Researcher: The surface in question is a patch of loops and a short helical stretch on an EfeO-type cupredoxin-like domain-containing protein from the Terrabacteria group. The binder is a nanobody, and both chains are numbered sequentially, without antibody numbering conventions.

Target: MTVTEHEWAIQLPSEIPSGAVTFSVKNDGAVEHNFVIQETEQRLDGIQPGQTKTLQATLQPGTYNIVCDIPGHSEAGMKATVTVK

Starting nanobody: EVQLVESGGGLVQAGGSLRLSCAASGSDFDYLLIGWYRQAPGKQRVVVASIFNSGITAYSNSVKGRFTISRDNAKNTVYLQMNSLKPEDTAVYYCWLLSLSKEEYWGQGTQVTVSS

Predicted structure:
Amino acid sequence: MTVTEHEWAIQLPSEIPSGAVTFSVKNDGAVEHNFVIQETEQRLDGIQPGQTKTLQATLQPGTYNIVCDIPGHSEAGMKATVTVK
Amino acid sequence: EVQLVESGGGLVQAGGSLRLSCAASGSDFDYLLIGWYRQAPGKQRVVVASIFNSGITAYSNSVKGRFTISRDNAKNTVYLQMNSLKPEDTAVYYCWLLSLSKEEYWGQGTQVTVSS
Repeated sequence: MTVTEHEWAIQLPSEIPSGAVTFSVKNDGAVEHNFVIQETEQRLDGIQPGQTKTLQATLQPGTYNIVCDIPGHSEAGMKATVTVK
Repeated sequence: EVQLVESGGGLVQAGGSLRLSCAASGSDFDYLLIGWYRQAPGKQRVVVASIFNSGITAYSNSVKGRFTISRDNAKNTVYLQMNSLKPEDTAVYYCWLLSLSKEEYWGQGTQVTVSS
């Protein structure tokens, strides 16, 4: 599962299948970002420009809110909703 | 509608300094953040520095410690103090504003050229 982050967006598919998911999160921007699944509190921190980090999660069907929770970033647009079927 | 006018660009020797200004005008504007992007020849436009309405700042890693963003809310003006300039800082610098309603506004750009 490829996720791309930059100022000021998180890009990932709007729908994914349930079960085991590996998120590959690349920071294509110029500042540090993070990747937080609010509902499960799983996170990747310290994703530097040009860096890719991976997060393995098992997700049940439902709607999940993904943010970069560095202060100001989600308000600027670093948020997305993903539907897990 | 918001209009952004940059000034302060120019030619400078490596190690020198420049101060960019961005004056915002137009209707009453409430912004979420305002800042600077730059576009070097053959490169994508990327963020340099941003300041949120809260006062929080963000800097690209390439400019941390050398550039400082500041604002004068009474003048609706944002500044970029650029110190210890390097040839790699050569670019067109654009002022950028994101309104609270998520509308984006761009300035016309000002050229910064750093000679070795």

Modeller: The complexes are computer models, so every binding outcome drawn from them is a prediction and not a measurement. Each step edits the incumbent, the best nanobody so far, and is compared with it.

Researcher: The first step is p.Tyr59Val/p.Lys102Leu, in CDR2 and CDR3. What do the old residues touch?

Modeller: That is unknown, since the starting design has no reliable placement on the target. The pair is predicted to be beneficial and becomes the incumbent. Val59 grazes target Val31, and Leu102 grazes target Glu75. Such light contacts hardly explain the gain, and neither edit can be credited separately.

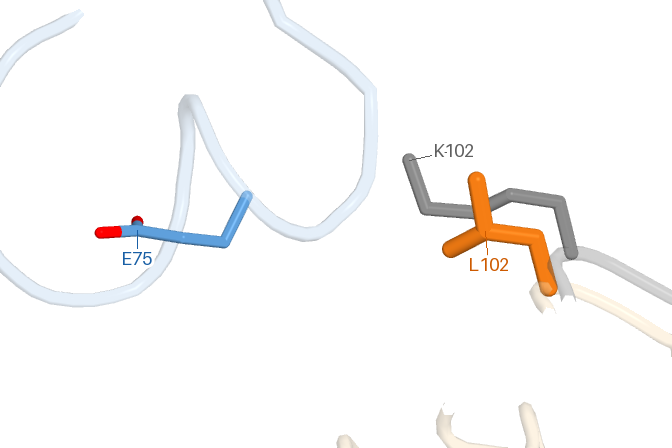
The p.Lys102Leu edit beside target Glu75, with the old side chain gray, the new one orange and target residues blue. Here and below, any dashes link polar atoms that lie close in one sampled model; the text follows the consensus of the predictions, so the two can differ.

Researcher: What about p.Leu32Met/p.Phe52His? Leu32 in CDR1 rests on target Glu75 and Ala76, and Phe52 in CDR2 on target Trp8 and Gly72.

Modeller: This is predicted to be strongly deleterious, and no dependable complex emerges. A more flexible chain and a smaller, polar ring may each weaken the hydrophobic fit.

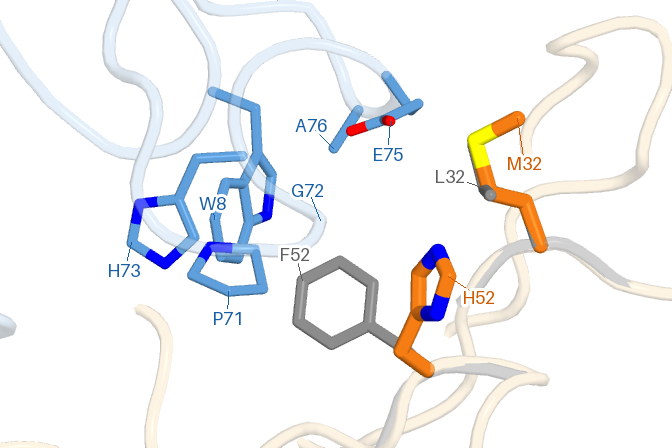
The p.Leu32Met/p.Phe52His edits overlaid on the incumbent's pose, with target Trp8 and Pro71, Gly72, His73, Glu75 and Ala76.

Researcher: Leu33 in CDR1 lies against target Trp8. How does p.Leu33Phe fare?

Modeller: It is predicted to be highly deleterious, leaving the nanobody's position uncertain. There may be too little room for a rigid ring beside the tryptophan.

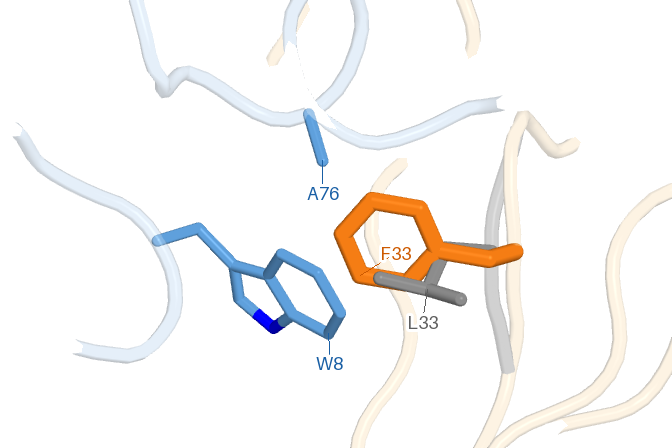
The p.Leu33Phe edit overlaid on the incumbent's pose, near target Trp8 and Ala76.

Researcher: And p.Ser54Gly, at a CDR2 serine with no persistent hold on the target?

Modeller: The edit is predicted to be strongly deleterious, with no settled binding mode. Contacts don't explain this, though glycine might loosen the loop that carries Phe52.

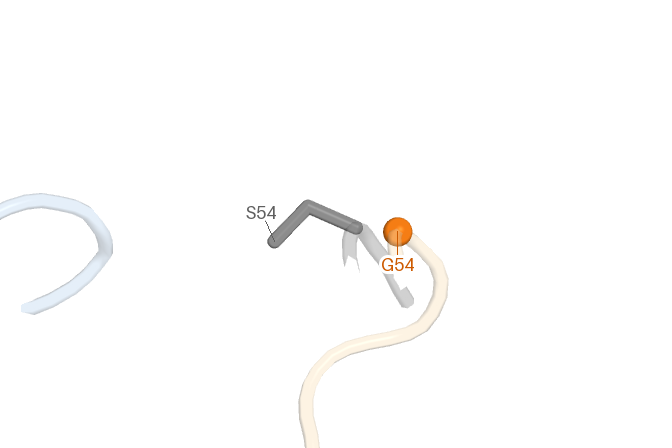
The p.Ser54Gly edit overlaid on the incumbent's pose, with no target residue near enough to draw.

Researcher: Take p.Phe52Leu/p.Val59Tyr. Phe52 meets target Trp8 and Gly72, while Val59 only brushes target Val31.

Modeller: Together they are predicted to be severely deleterious, and the docking becomes unreliable. Leucine lacks the flat face that may suit this spot, but restoring Tyr59 could also contribute.

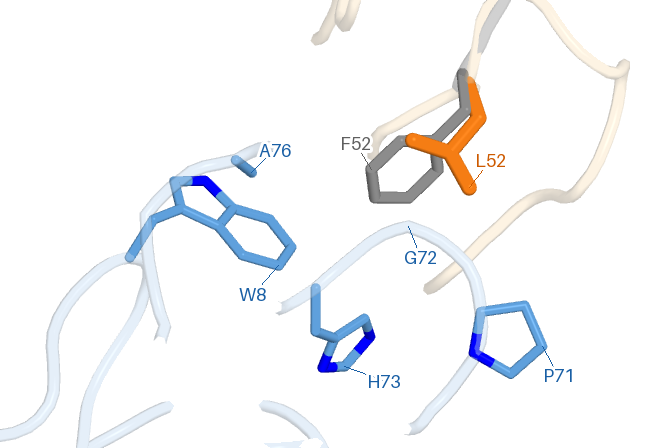
The p.Phe52Leu edit overlaid on the incumbent's pose, with target Trp8, Pro71, Gly72, His73 and Ala76.

Researcher: What of p.Leu33Ile/p.Ala58Asp/p.Ser101Ala? Leu33 contacts target Trp8, Ala58 in CDR2 skims target Trp8 and Val31, and Ser101 in CDR3 has no lasting contact.

Modeller: The trio is predicted to be deleterious. Without a trustworthy complex, I can't separate the effects of branching near the backbone, a new charge and a lost hydroxyl.

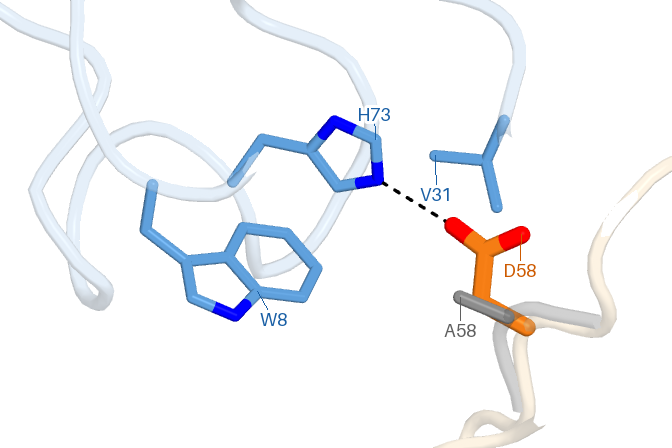
The p.Ala58Asp edit near target Trp8, Val31 and His73.

Researcher: How about p.Leu33Asn/p.Phe52Leu, where both old residues lean on target Trp8 and Phe52 also reaches target Gly72?

Modeller: That is predicted to be strongly deleterious, with no clear placement. Two contacts with the tryptophan change at once. Leu52 has now appeared in two losing variants, though never alone.

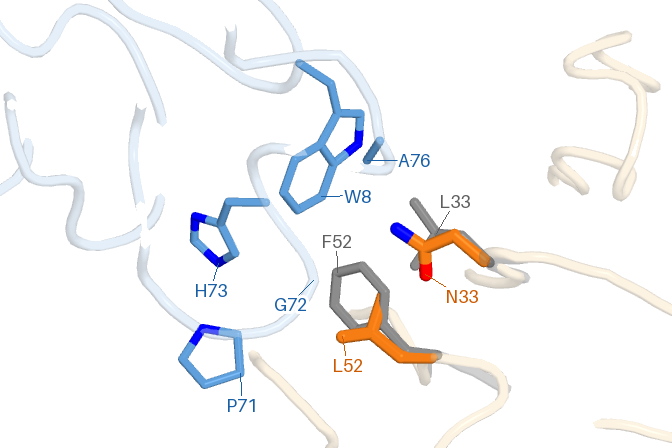
The p.Leu33Asn/p.Phe52Leu edits overlaid on the incumbent's pose, with target Trp8, Pro71, Gly72, His73 and Ala76.

Researcher: In p.Ala58Ser/p.Leu98Ile, Ala58 lightly touches target Trp8 and Val31, and Leu98 in CDR3 sits against target Ala76. What happens?

Modeller: The step is predicted to be highly deleterious and yields no convincing complex. Isoleucine's different branching may fit the helix poorly, although the serine could equally be responsible.

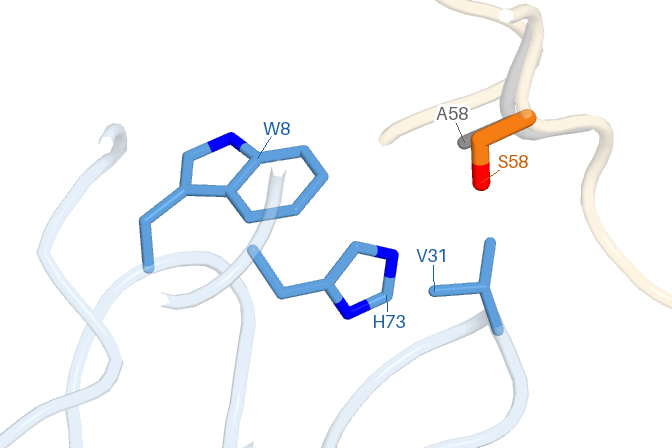
The p.Ala58Ser edit near target Trp8, Val31 and His73.

Researcher: Leu32 covers target Glu75 and Ala76. What does p.Leu32Lys do?

Modeller: It is predicted to be strongly deleterious, and the placement becomes doubtful. Despite the nearby glutamate, the site seems to favor leucine's nonpolar packing over a positive charge.

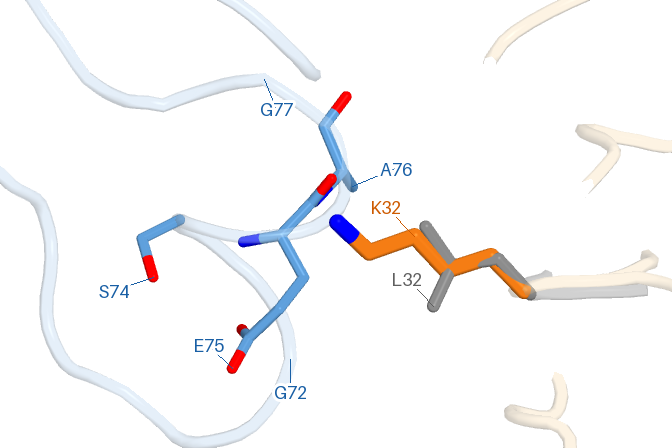
The p.Leu32Lys edit overlaid on the incumbent's pose, with target Gly72, Ser74, Glu75, Ala76 and Gly77.

Researcher: And p.Leu33Ile/p.Ala58Asp with Ser101 left alone? As before, Leu33 meets target Trp8, and Ala58 grazes target Trp8 and Val31.

Modeller: This too is predicted to be deleterious, again without a reliable complex. The earlier loss therefore doesn't require Ala101, but Ile33 and Asp58 remain entangled.

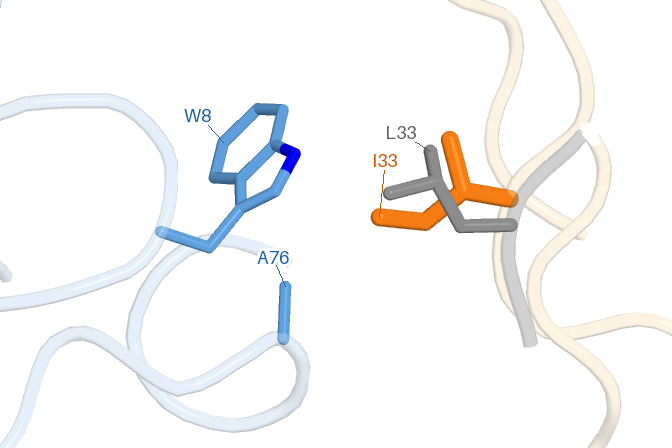
The p.Leu33Ile edit near target Trp8 and Ala76.

Researcher: Consider p.Phe52Trp/p.Ala58Asp/p.Ser101Ala. Phe52 rests on target Trp8 and Gly72, Ala58 brushes target Trp8 and Val31, and Ser101 makes no regular contact.

Modeller: The combination is predicted to be beneficial, and all three edits enter the incumbent. Trp52 keeps the old contacts, reaches target His73 and hydrogen-bonds to the target Gly72 backbone. Asp58 presses against target Val31 and hydrogen-bonds to target His73. Ala101 still has no steady partner, while the nanobody's Ser60 now meets target Ala30.

Tryptophan offers a broader ring and an NH donor, and aspartate can accept a bond from histidine, so both plausibly help, though neither is isolated. Asp58 is tolerated here, which casts suspicion on Ile33 in the earlier losses.

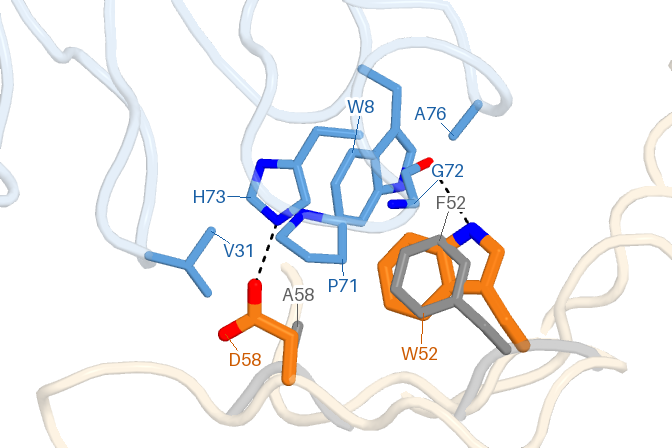
The p.Phe52Trp/p.Ala58Asp edits with target Trp8, Val31, Pro71, Gly72, His73 and Ala76.

Researcher: Leu33 now lies against target Ala76, and Asp58 holds target Val31 and His73. What about p.Leu33Gly/p.Asp58Leu?

Modeller: They are predicted to be severely deleterious, with no credible docking. Leucine cannot make the hydrogen bond to the histidine, and glycine may loosen CDR1. Either could account for the loss.

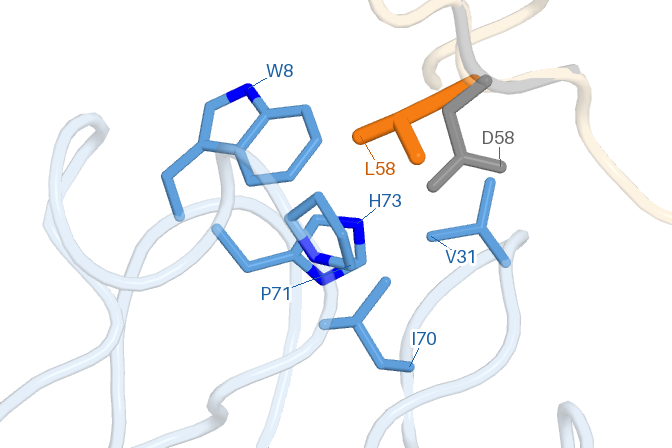
The p.Asp58Leu edit overlaid on the incumbent's pose, with target Trp8, Val31, Ile70, Pro71 and His73.

Researcher: Next is p.Leu32Phe/p.Ile56Phe/p.Leu98Trp. Leu32 contacts target Glu75, Ile56 in CDR2 skims target Pro71, and Leu98 contacts target Ala76.

Modeller: This set is predicted to be strongly deleterious, and the binding mode is unresolved. The added aromatic bulk may crowd the helix and adjoining loop, but no single edit can be blamed.

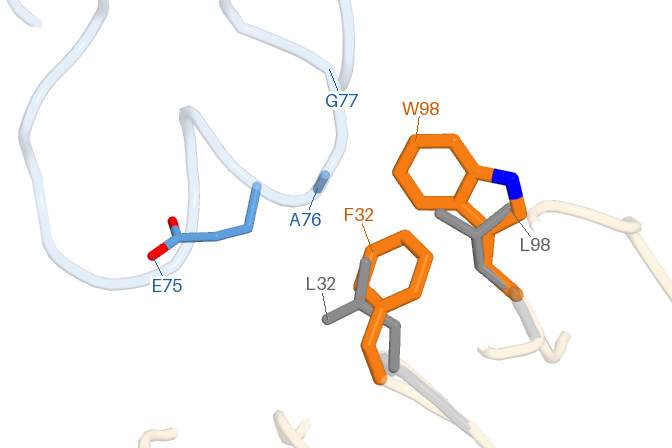
The p.Leu32Phe/p.Leu98Trp edits overlaid on the incumbent's pose, with target Glu75, Ala76 and Gly77.

Researcher: How does p.Leu32Gly fare, given that Leu32 rests on target Glu75?

Modeller: By itself it is predicted to be highly deleterious, giving no dependable placement. Removing the side chain probably leaves a gap against the helix and frees the loop. As with lysine, the result suggests that leucine's packing matters.

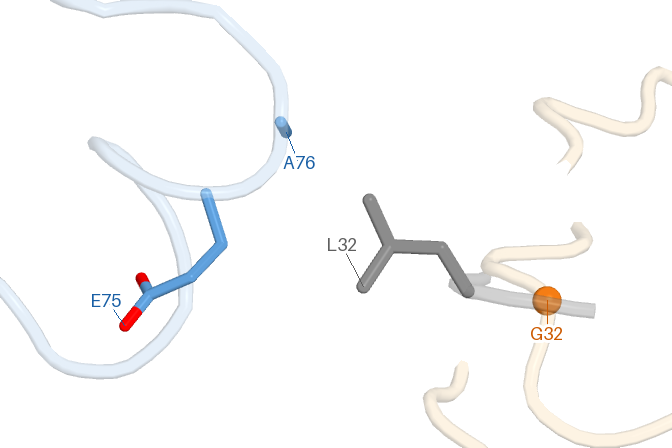
The p.Leu32Gly edit near target Glu75 and Ala76.

Researcher: And p.Leu32Thr/p.Leu33Tyr, replacing the leucines on target Glu75 and Ala76 respectively?

Modeller: The pair is predicted to be strongly deleterious, with the complex left uncertain. Threonine may be too short and polar, tyrosine too bulky, or both.

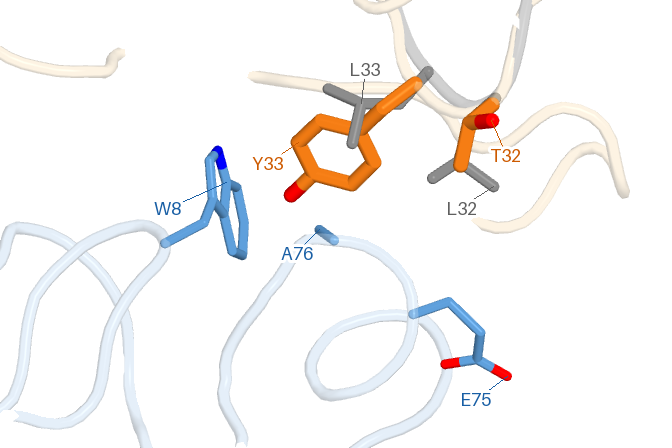
The p.Leu32Thr/p.Leu33Tyr edits overlaid on the incumbent's pose, with target Trp8, Glu75 and Ala76.

Researcher: What does p.Leu33Phe do in this incumbent, where Leu33 touches target Ala76?

Modeller: Once more it is predicted to be highly deleterious, with no reliable docking. The same result in two backgrounds supports the idea that space here is limited.

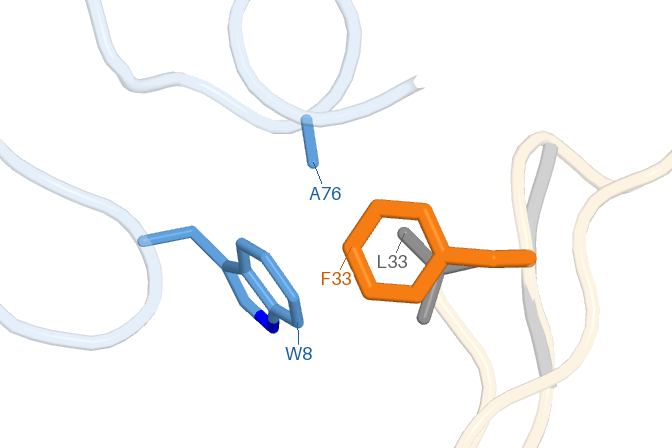
The p.Leu33Phe edit overlaid on the incumbent's pose, near target Trp8 and Ala76.

Researcher: Ser50 in CDR2 just reaches target Trp8. What comes of p.Ser50Val?

Modeller: It is predicted to be beneficial and is carried forward. Val50 sits snugly against target Trp8. Elsewhere, the nanobody's Leu32 regains target Ala76 and its Ser60 loses target Ala30. Because this edit stands alone, the gain belongs to it, probably because a compact nonpolar side chain suits the indole ring better than a hydroxyl does.

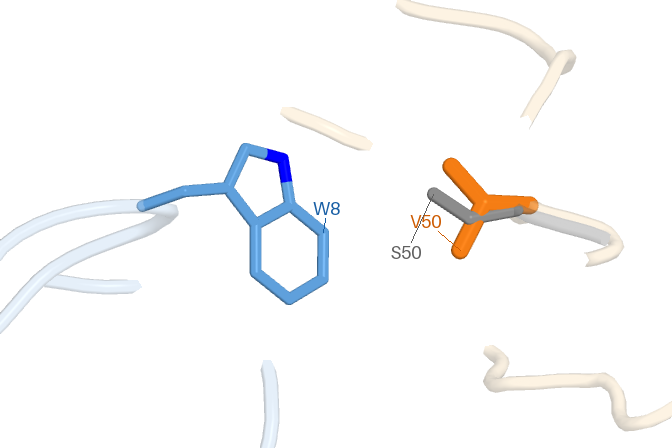
The p.Ser50Val edit beside target Trp8.

Researcher: Take p.Trp52Phe/p.Val59Tyr/p.Leu102Lys. Trp52 touches target Trp8, Gly72 and His73 and bonds to the Gly72 backbone. Val59 brushes target Val31, and Leu102 brushes target Glu75.

Modeller: These reversions are predicted to be deleterious. Phe52 keeps target Trp8 and Gly72 but loses His73 and the hydrogen bond. Tyr59 grazes target Ala30 and Val31, and Lys102 hydrogen-bonds to the target Glu75 backbone. The nanobody's Ser60 recovers target Ala30, while its Leu32 loses target Ala76. The new bond apparently doesn't make up for the losses, although the edits can't be weighed individually.

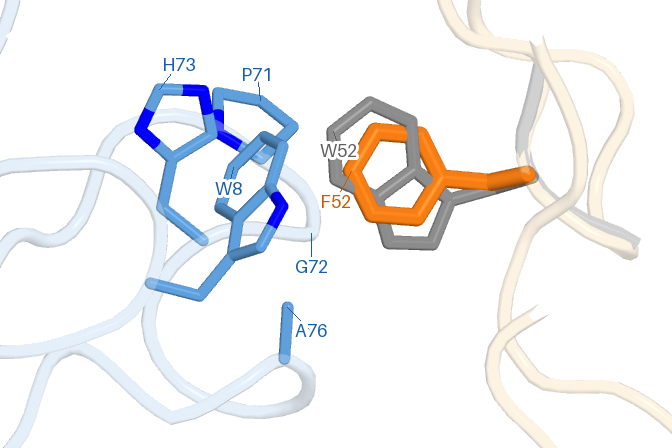
The p.Trp52Phe edit with target Trp8, Pro71, Gly72, His73 and Ala76.

Researcher: In this incumbent Leu33 lies against target Trp8. What about p.Leu33Ser?

Modeller: The edit is predicted to be beneficial and joins the incumbent. Ser33 has no persistent target contact, but the nanobody's Ile56 now settles against target Pro71. A small side chain may let its neighbors seat better, especially with Val50 already covering target Trp8. That is tentative, since the glycine and asparagine variants lost, though both carried other edits and lacked Val50.

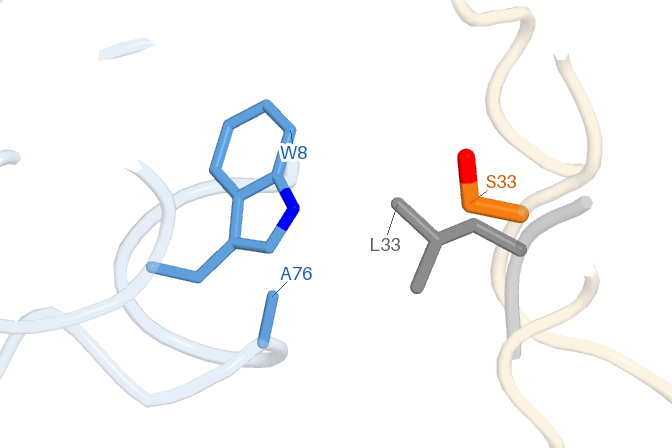
The p.Leu33Ser edit near target Trp8 and Ala76.

Researcher: Which design is best overall?

Modeller: This last incumbent, which carries p.Leu33Ser/p.Ser50Val/p.Phe52Trp/p.Ala58Asp/p.Tyr59Val/p.Ser101Ala/p.Lys102Leu. Collectively the edits are predicted to be strongly beneficial relative to the start, and the interface is modelled with confidence.

Final nanobody: EVQLVESGGGLVQAGGSLRLSCAASGSDFDYLSIGWYRQAPGKQRVVVAVIWNSGITDVSNSVKGRFTISRDNAKNTVYLQMNSLKPEDTAVYYCWLLSLALEEYWGQGTQVTVSS

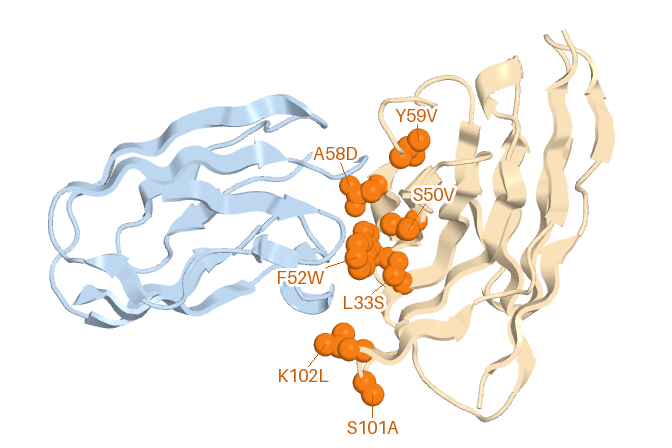
The whole final complex, with the target pale blue, the nanobody pale orange and side chains that differ from the start as orange spheres.

Researcher: So what does this target want from a binder?

Modeller: The predictions favor enclosing target Trp8 with the nanobody's Val50, Trp52 and Trp96, plus a hydrogen bond from framework Tyr37. Position 50 suits a compact hydrophobic side chain. Position 52 seems to suit a broad aromatic one, which also spans target Gly72, His73 and Ala76, although its backbone hydrogen bond is absent from the final model.

Beside that core, they favor Asp58 against target Val31 and hydrogen-bonded to target His73, with Ile56 on target Pro71. Leucines suit the helix, with Leu32 on target Glu75 and Ala76, and Leu98 on target Ala76. The framework contributes too. Val47 meets target Glu7, while Asn61 rests on target Pro49, hydrogen-bonds to target Gln48 and makes a backbone-to-backbone bond with target Ala30.

In the final setting, position 33 does better with serine than leucine. The clearest things to avoid are phenylalanine there, lysine or glycine at 32, and glycine at 54. Smaller side chains at 52 and replacements for Leu98 also look unfavorable, though that evidence comes only from combined edits.